How does a small protein grip a surface that is part oily and part charged? The site here, on a Zf-HC2 domain-containing protein from Actinomycetes, is mostly helical and mixes leucines and alanines with acidic and basic side chains. A binder must cover the nonpolar patches without stranding charges away from water.

The target sequence is: MSDRARRMREMRECMHVGPKLQAYLDGEVDDATVERVAAHLEYCRKCGLELAAYRAIKHALGQRQQPADDALARLRSFGEQLAATGPEPPADA

The starting design, a 94-residue helical minibinder, is: SARARIEALFKELFEEGIELAILLGLLTAKEIMKIVKGSDTPEEALKKLIKEMKKGLKRAKKEGRDPKIIEAAAEAIEILEKSHKKLKRLLKAA

Folding the sequences together gives this model.
């Protein structure tokens, strides 16, 4: 059950890092905290998703004067590039 | 890894969806964070976001919102759905 001890440490780190994600995004944390958050984001999908959401919300609110047309154009471009992407199932060796 | 790259694409698509949900007035920041906190993966979060955006569009239609907003929201949701399906296929193949 050594995996349980590791998961508990990671969960404690997540509980420490989670509340700091907004300040991290705003650059309002010291260098040690930057490194701690960045290291945690390498393996914590949930904190990564929360940071992505905070970033997108902040960006949208900052672009209130820009209409949704620009955002929709970016989404169209993303969708077109994705539709053109066809990673065929790789030929597995 | 291919799996990691595909999950990054789900996350990017989720971010674009959030921006449109806010700019088009379909969802609030609070509603979006509720989706995020209740999700374990970017794929799950994006699926829930699309579902909630559809509910937001339905409300916007009943409220008689600007037809240009309704049209933009419908298109955004369509692109998000098609892209989510494509990424799911890519993830399954990885």

Every structure and binding effect described here is a computed prediction, not a measurement. Each step makes one or two substitutions in the binder and compares the result with the current lead, initially the starting design.

## Step 1: position 19

What does E19→S do in the binder's first helix? Predicted binding is unchanged, and the starting design stays. The glutamate hydrogen-bonds to target H59, pairs with R74 and rests against A60 and A71, whereas serine only grazes A56 and A60. Exposed polar bonds compete with water, which may explain why losing them costs so little.

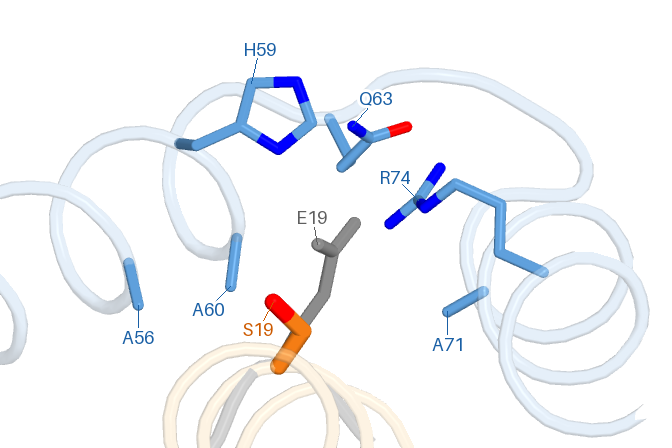
E19→S near target H59, A60 and R74, with the old side chain gray, the new one orange and target residues blue. The close-ups each come from a single predicted structure, whose polar contacts are dashed; some don't hold up in repeat predictions, and the text doesn't count them.

## Step 2: positions 14 and 15

How do F14→H and E15→L fare together in the first helix? The pair is predicted to be tolerated, but is not kept. Histidine makes lighter contact with target L49 than phenylalanine does. Leucine holds on to target A52 but gives up A56 and the salt bridge to R55, so that bridge appears dispensable here.

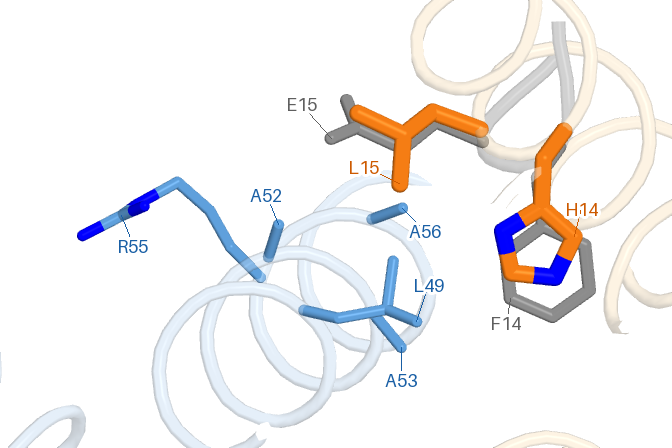
F14→H and E15→L beside target L49, A52 and R55.

## Step 3: positions 16 and 72

What comes of E16→M in the first helix with A72→Q in the fourth? Predicted binding is improved, and this becomes the current lead. Methionine trades a salt bridge with target R74 for packing against L75 and F78, a natural setting for a flexible, nonpolar chain. Glutamine settles against target L72, which alanine hardly reaches, and hydrogen-bonds to D69. Binder K68 also pairs with target D69. Either substitution, or both, could be responsible.

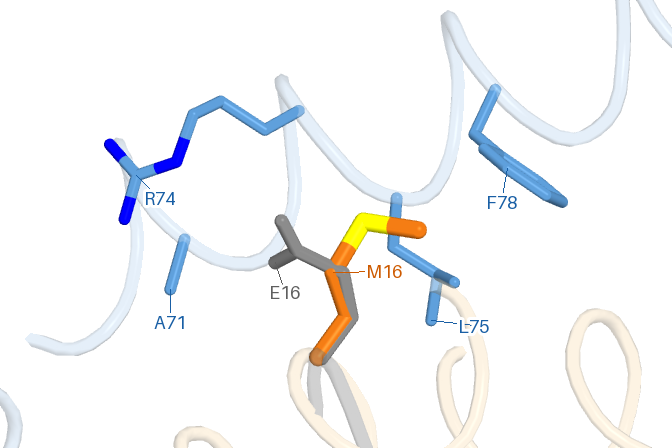
E16→M among target R74, L75 and F78.

## Step 4: position 14

What if F14→Q is made alone? The design is predicted to bind more weakly and is set aside. Phenylalanine lies against target L49, while glutamine merely brushes L49, A52 and A53. A polar amide is probably a poor cover for this nonpolar patch.

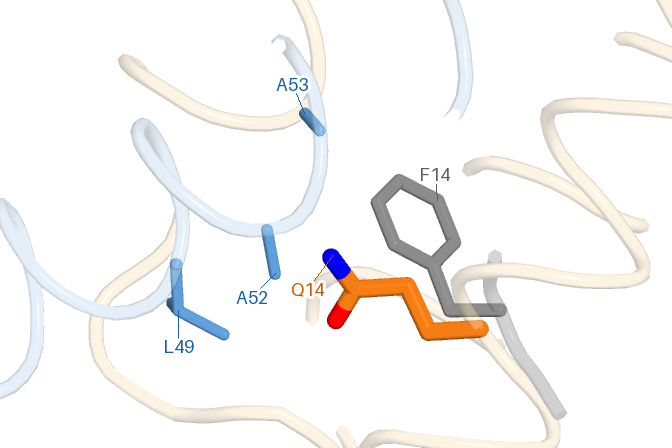
F14→Q near target L49, A52 and A53.

## Step 5: positions 37 and 42

How does the binder take K37→E in its second helix and P42→W in its third? Predicted binding is reduced, so neither is kept. Position 37 retains its backbone hydrogen bond to target K46. Tryptophan extends proline's contact with target L49 to R45, G48 and A52, but binder I18 loses target I57. The bulky ring may shift the helices, or the new acid may sit badly near target E50.

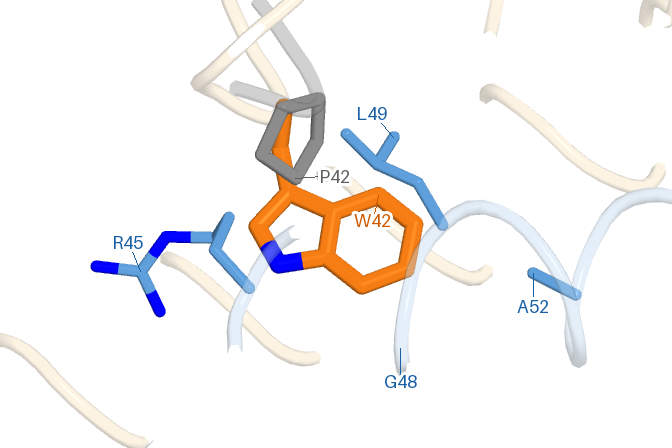
P42→W against target R45, G48, L49 and A52.

## Step 6: position 12

What follows from reversing a charge in the first helix with E12→R? It is predicted to be advantageous and joins the current lead. Both side chains lie against target F78, and binder L90 gains contact with target P87. Arginine can interact favorably with an aromatic face, though the contacts alone do not establish that explanation.

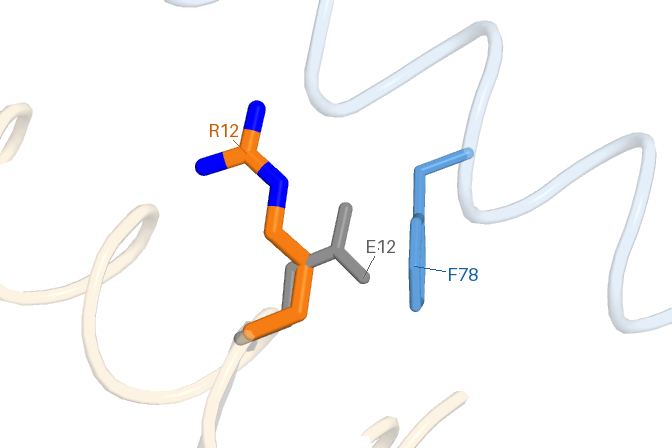
E12→R beside target F78.

## Step 7: position 39

What does S39→Q do in the loop after the second helix? Predicted binding is reduced, and serine stays. Its hydrogen bond to target K46, made through the backbone, gives way to glancing contacts with K46 and L49. Binder K37 also loses its salt bridge to target E50. The loop's positioning may be what suffers.

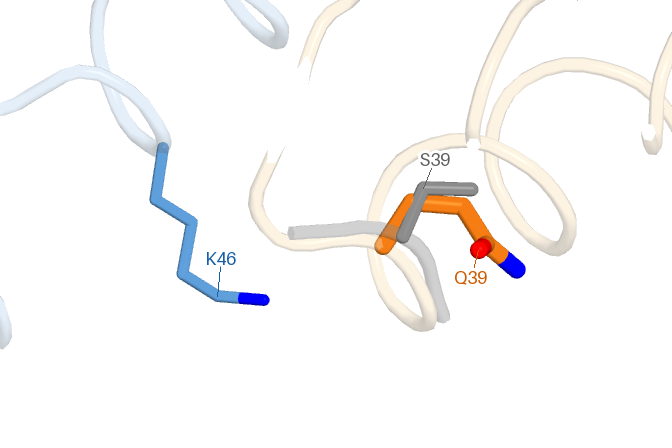
S39→Q next to target K46.

## Step 8: position 20

Does swapping isomers with L20→I matter in the first helix? The variant is predicted to bind more weakly and is dropped. Both residues contact target A71, L72 and L75, so the partners do not explain the difference. Isoleucine branches closer to the backbone and may fit this spot less comfortably.

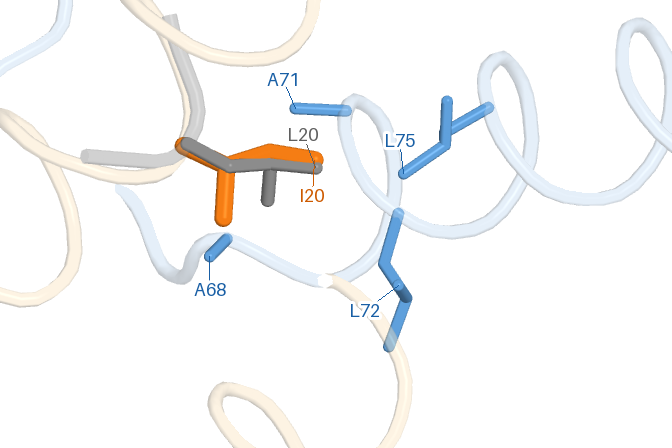
L20→I among target A71, L72 and L75.

## Step 9: positions 15 and 72

What happens with two lysines, E15→K and Q72→K? Predicted binding is sharply reduced, and both are discarded. K15 still touches target A52 and A56, but replaces the partner of R55 with a like charge. K72 forms a salt bridge to target D69 while binder K68 loses its own. Since leucine at 15 is tolerated in step 2, added positive charge is a likelier cause than the missing R55 bridge, though the two lysines cannot be judged separately.

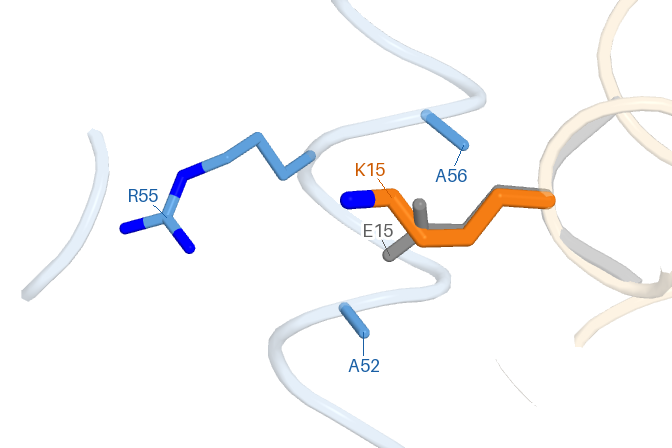
E15→K near target A52, R55 and A56.

## Step 10: position 14

How does the nonpolar swap F14→L turn out? It is predicted to be damaging, so phenylalanine remains. Leucine scarcely reaches target L49, and the salt bridge from binder E7 to target R45 disappears. Oiliness alone seems insufficient at this position.

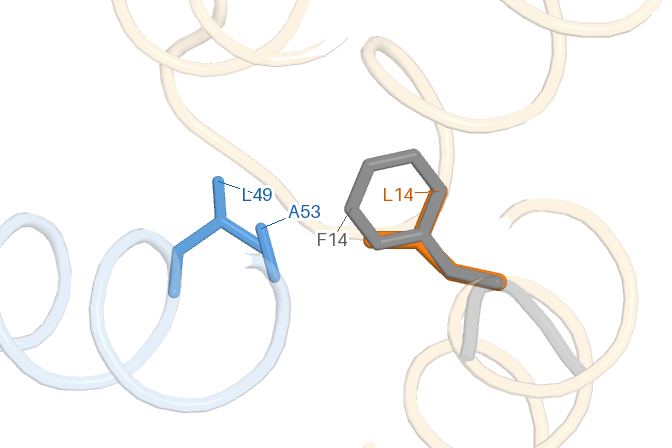
F14→L near target L49 and A53.

## Step 11: positions 76 and 93

What do A76→Y and A93→W bring to the fourth helix? The design is predicted to bind much more weakly and is not kept. Tyrosine presses on target L72 and L75, which alanine only skims, and hydrogen-bonds to the backbone of A68. Tryptophan grazes target P87 from a position with no steady contact before. Meanwhile binder L24 loses target A68, and binder K68 loses target D69, suggesting that added bulk displaces existing contacts.

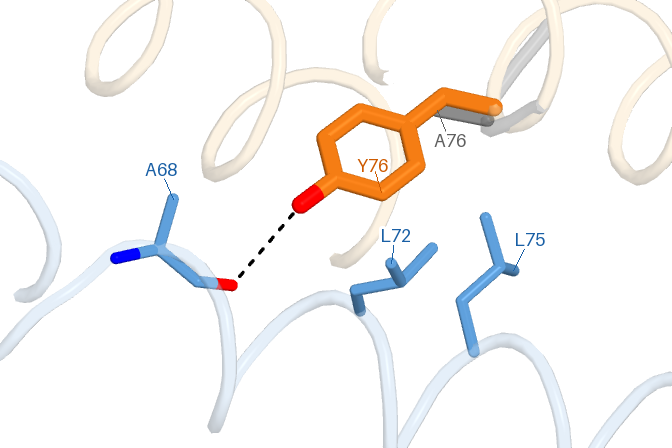
A76→Y beside target A68, L72 and L75.

## Step 12: position 24

What is the effect of L24→F, late in the first helix? Predicted binding is greatly reduced, and leucine stays. The ring touches target A68 just as leucine does, but the bridge between binder K68 and target D69 is lost again. This corner may have little room for a larger side chain.

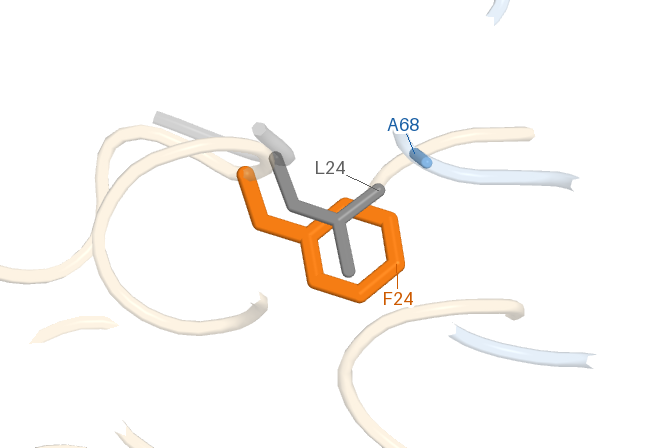
L24→F beside target A68.

## Step 13: positions 14 and 72

How do F14→M and Q72→D perform together? They are predicted to be damaging, and the current lead stands. Methionine preserves packing on target L49. Aspartate still touches target L72, but replaces the hydrogen bond to D69 with a nearby like charge. Repulsion is plausible, although losing the ring at 14 may also contribute.

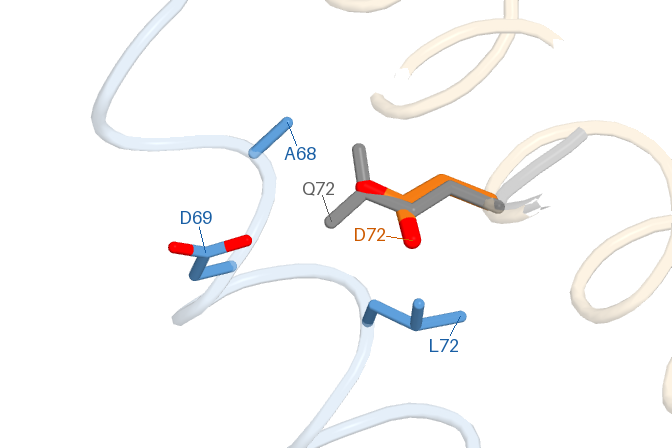
Q72→D near target D69 and L72.

## Step 14: positions 37 and 39

What about tyrosines around the end of the second helix, K37→Y and S39→Y? Predicted binding is unchanged, and they are not adopted. Y37 exchanges a salt bridge with target E50 for packing there and a hydrogen bond to Y54. Both positions keep their backbone bonds to target K46. Since glutamine at 39 loses that bond, backbone placement may matter more here than side-chain size.

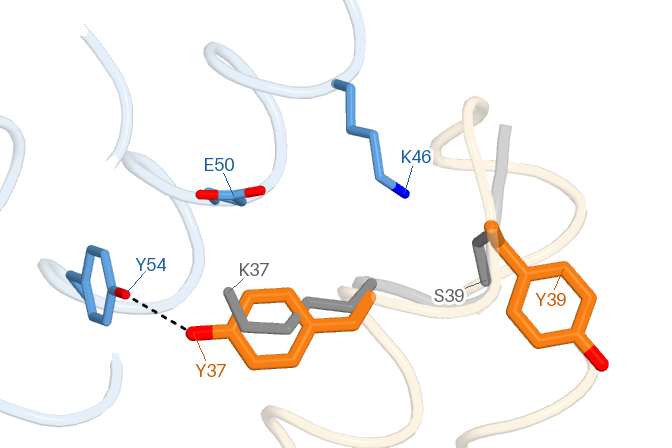
K37→Y and S39→Y near target K46, E50 and Y54.

## Step 15: positions 86 and 87

Do K86→R and L87→V make a difference in the fourth helix? The pair is predicted to be tolerated, leaving the current lead in place. Both positions still rest on target L82, and the hydrogen bond from 86 moves from the backbone of target T85 to that of L82. Similar chemistry appears to do a similar job.

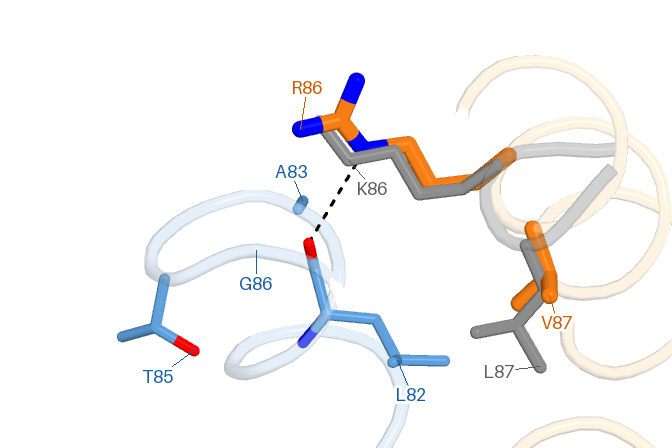
K86→R and L87→V near target L82 and T85.

## Step 16: position 13

What does L13→W do in the first helix? Predicted binding is reduced, so leucine is retained. Tryptophan keeps target F78 and adds L82, but binder L9 loses target F78 and binder M16 loses target R74. The large ring seems to gain contact at its neighbors' expense.

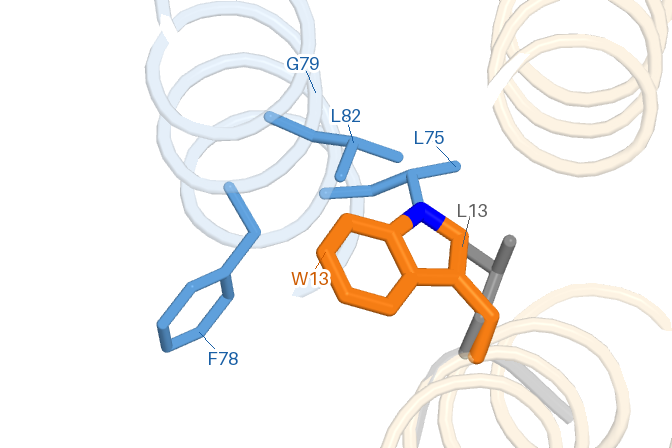
L13→W beside target F78 and L82.

## Step 17: position 20

What if the side chain is shortened with L20→A? The design is predicted to bind far more weakly and is dropped. Alanine loses target L72 and only just reaches A71 and L75, probably leaving a gap. Together with the isoleucine result, this suggests that both leucine's size and its shape count.

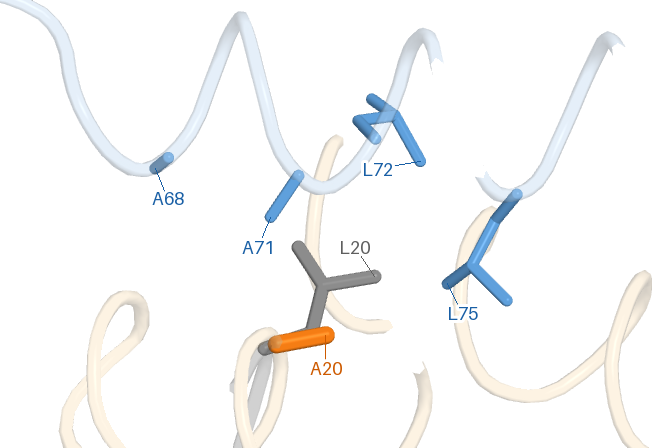
L20→A among target A71, L72 and L75.

## Step 18: position 86

How does K86→R behave on its own? Predicted binding is unchanged, and lysine stays. Arginine again hydrogen-bonds to the backbone of target L82 instead of T85, and it adds A83 to its packing on L82. Either long, basic side chain appears to serve.

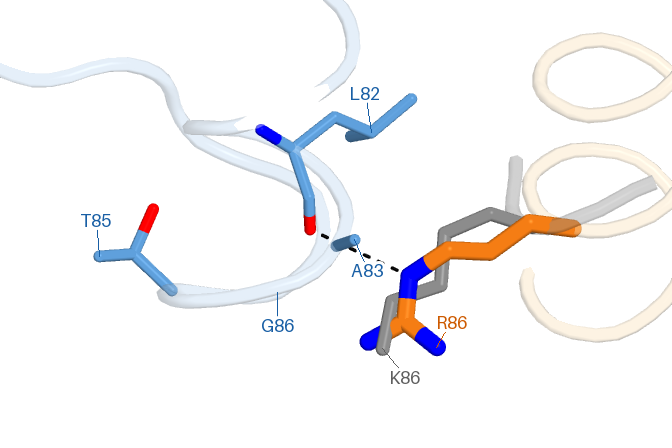
K86→R near target L82, A83 and T85.

## Step 19: position 23

What comes of putting a charge into the first helix with L23→R? The design is predicted to bind more tightly and becomes the current lead. Arginine keeps leucine's packing on target Q63 and A68, adds A60, hydrogen-bonds to the backbones of Q63 and P67, and forms a salt bridge with D70. Its hydrocarbon stem suits the nonpolar surface while its tip finds polar partners, apparently outweighing the like charge of target R74 nearby.

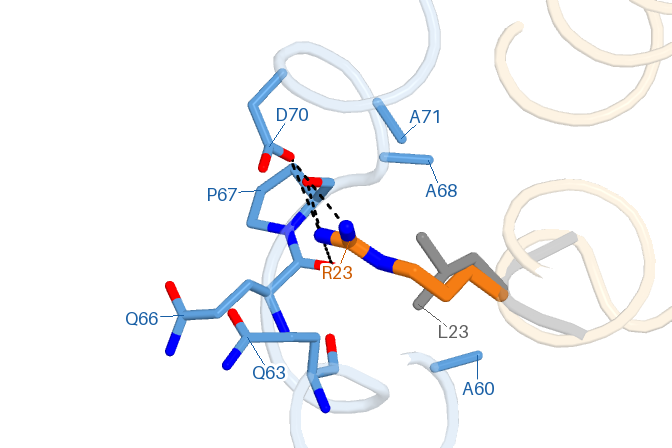
L23→R among target A60, Q63, P67, A68 and D70.

## What this target wants

The best design carries E12→R, E16→M, L23→R and A72→Q. Its predicted binding is greatly improved over the start, and its interface is modelled with confidence.

Its sequence is: SARARIEALFKRLFEMGIELAIRLGLLTAKEIMKIVKGSDTPEEALKKLIKEMKKGLKRAKKEGRDPKIIEQAAEAIEILEKSHKKLKRLLKAA

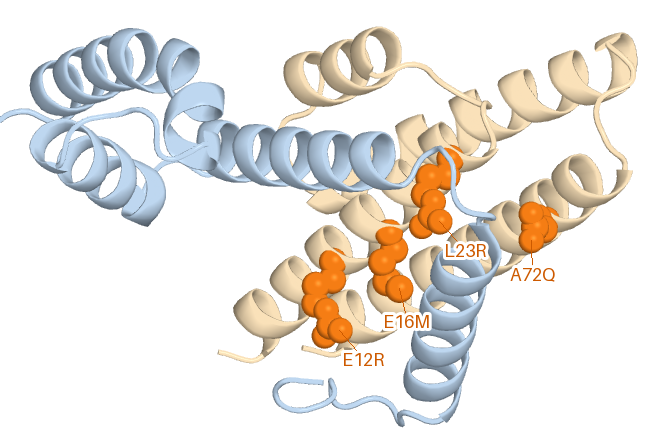
The final complex, with the target pale blue, the binder pale orange and side chains that differ from the start as orange spheres.

The predictions favor a well-fitted nonpolar face on the binder's first helix. That means leucine at 20 against target A71, L72 and L75, leucine at 13 against target F78, and leucine at 24 against target A68. At 14, over target L49, they favor phenylalanine, and the only replacement tolerated, as part of a pair, is histidine, another flat ring. Binder I18, I22, A29, I32 and M33 cover target I57 in the model, but are never varied.

Around this core, the predictions favor long side chains that combine packing with other interactions: arginine at 12 by target F78, and arginine at 23 reaching target D70 and nearby backbone. Methionine at 16 and glutamine at 72 are favored as a pair. Binder positions 19, 86 and 87 look more forgiving, as do 37 and 39 in the variant that keeps both backbone bonds to target K46.

The predictions argue against larger rings at 13 and 24 and against shrinking or reshaping L20. With less certainty, because these changes come in pairs, they disfavor bulk at 42, 76 and 93, lysines at 15 and 72, and an acid facing target D69. Several of the largest predicted losses coincide with breaking the bridge from binder K68 to target D69, so a new contact is best judged alongside whatever it displaces.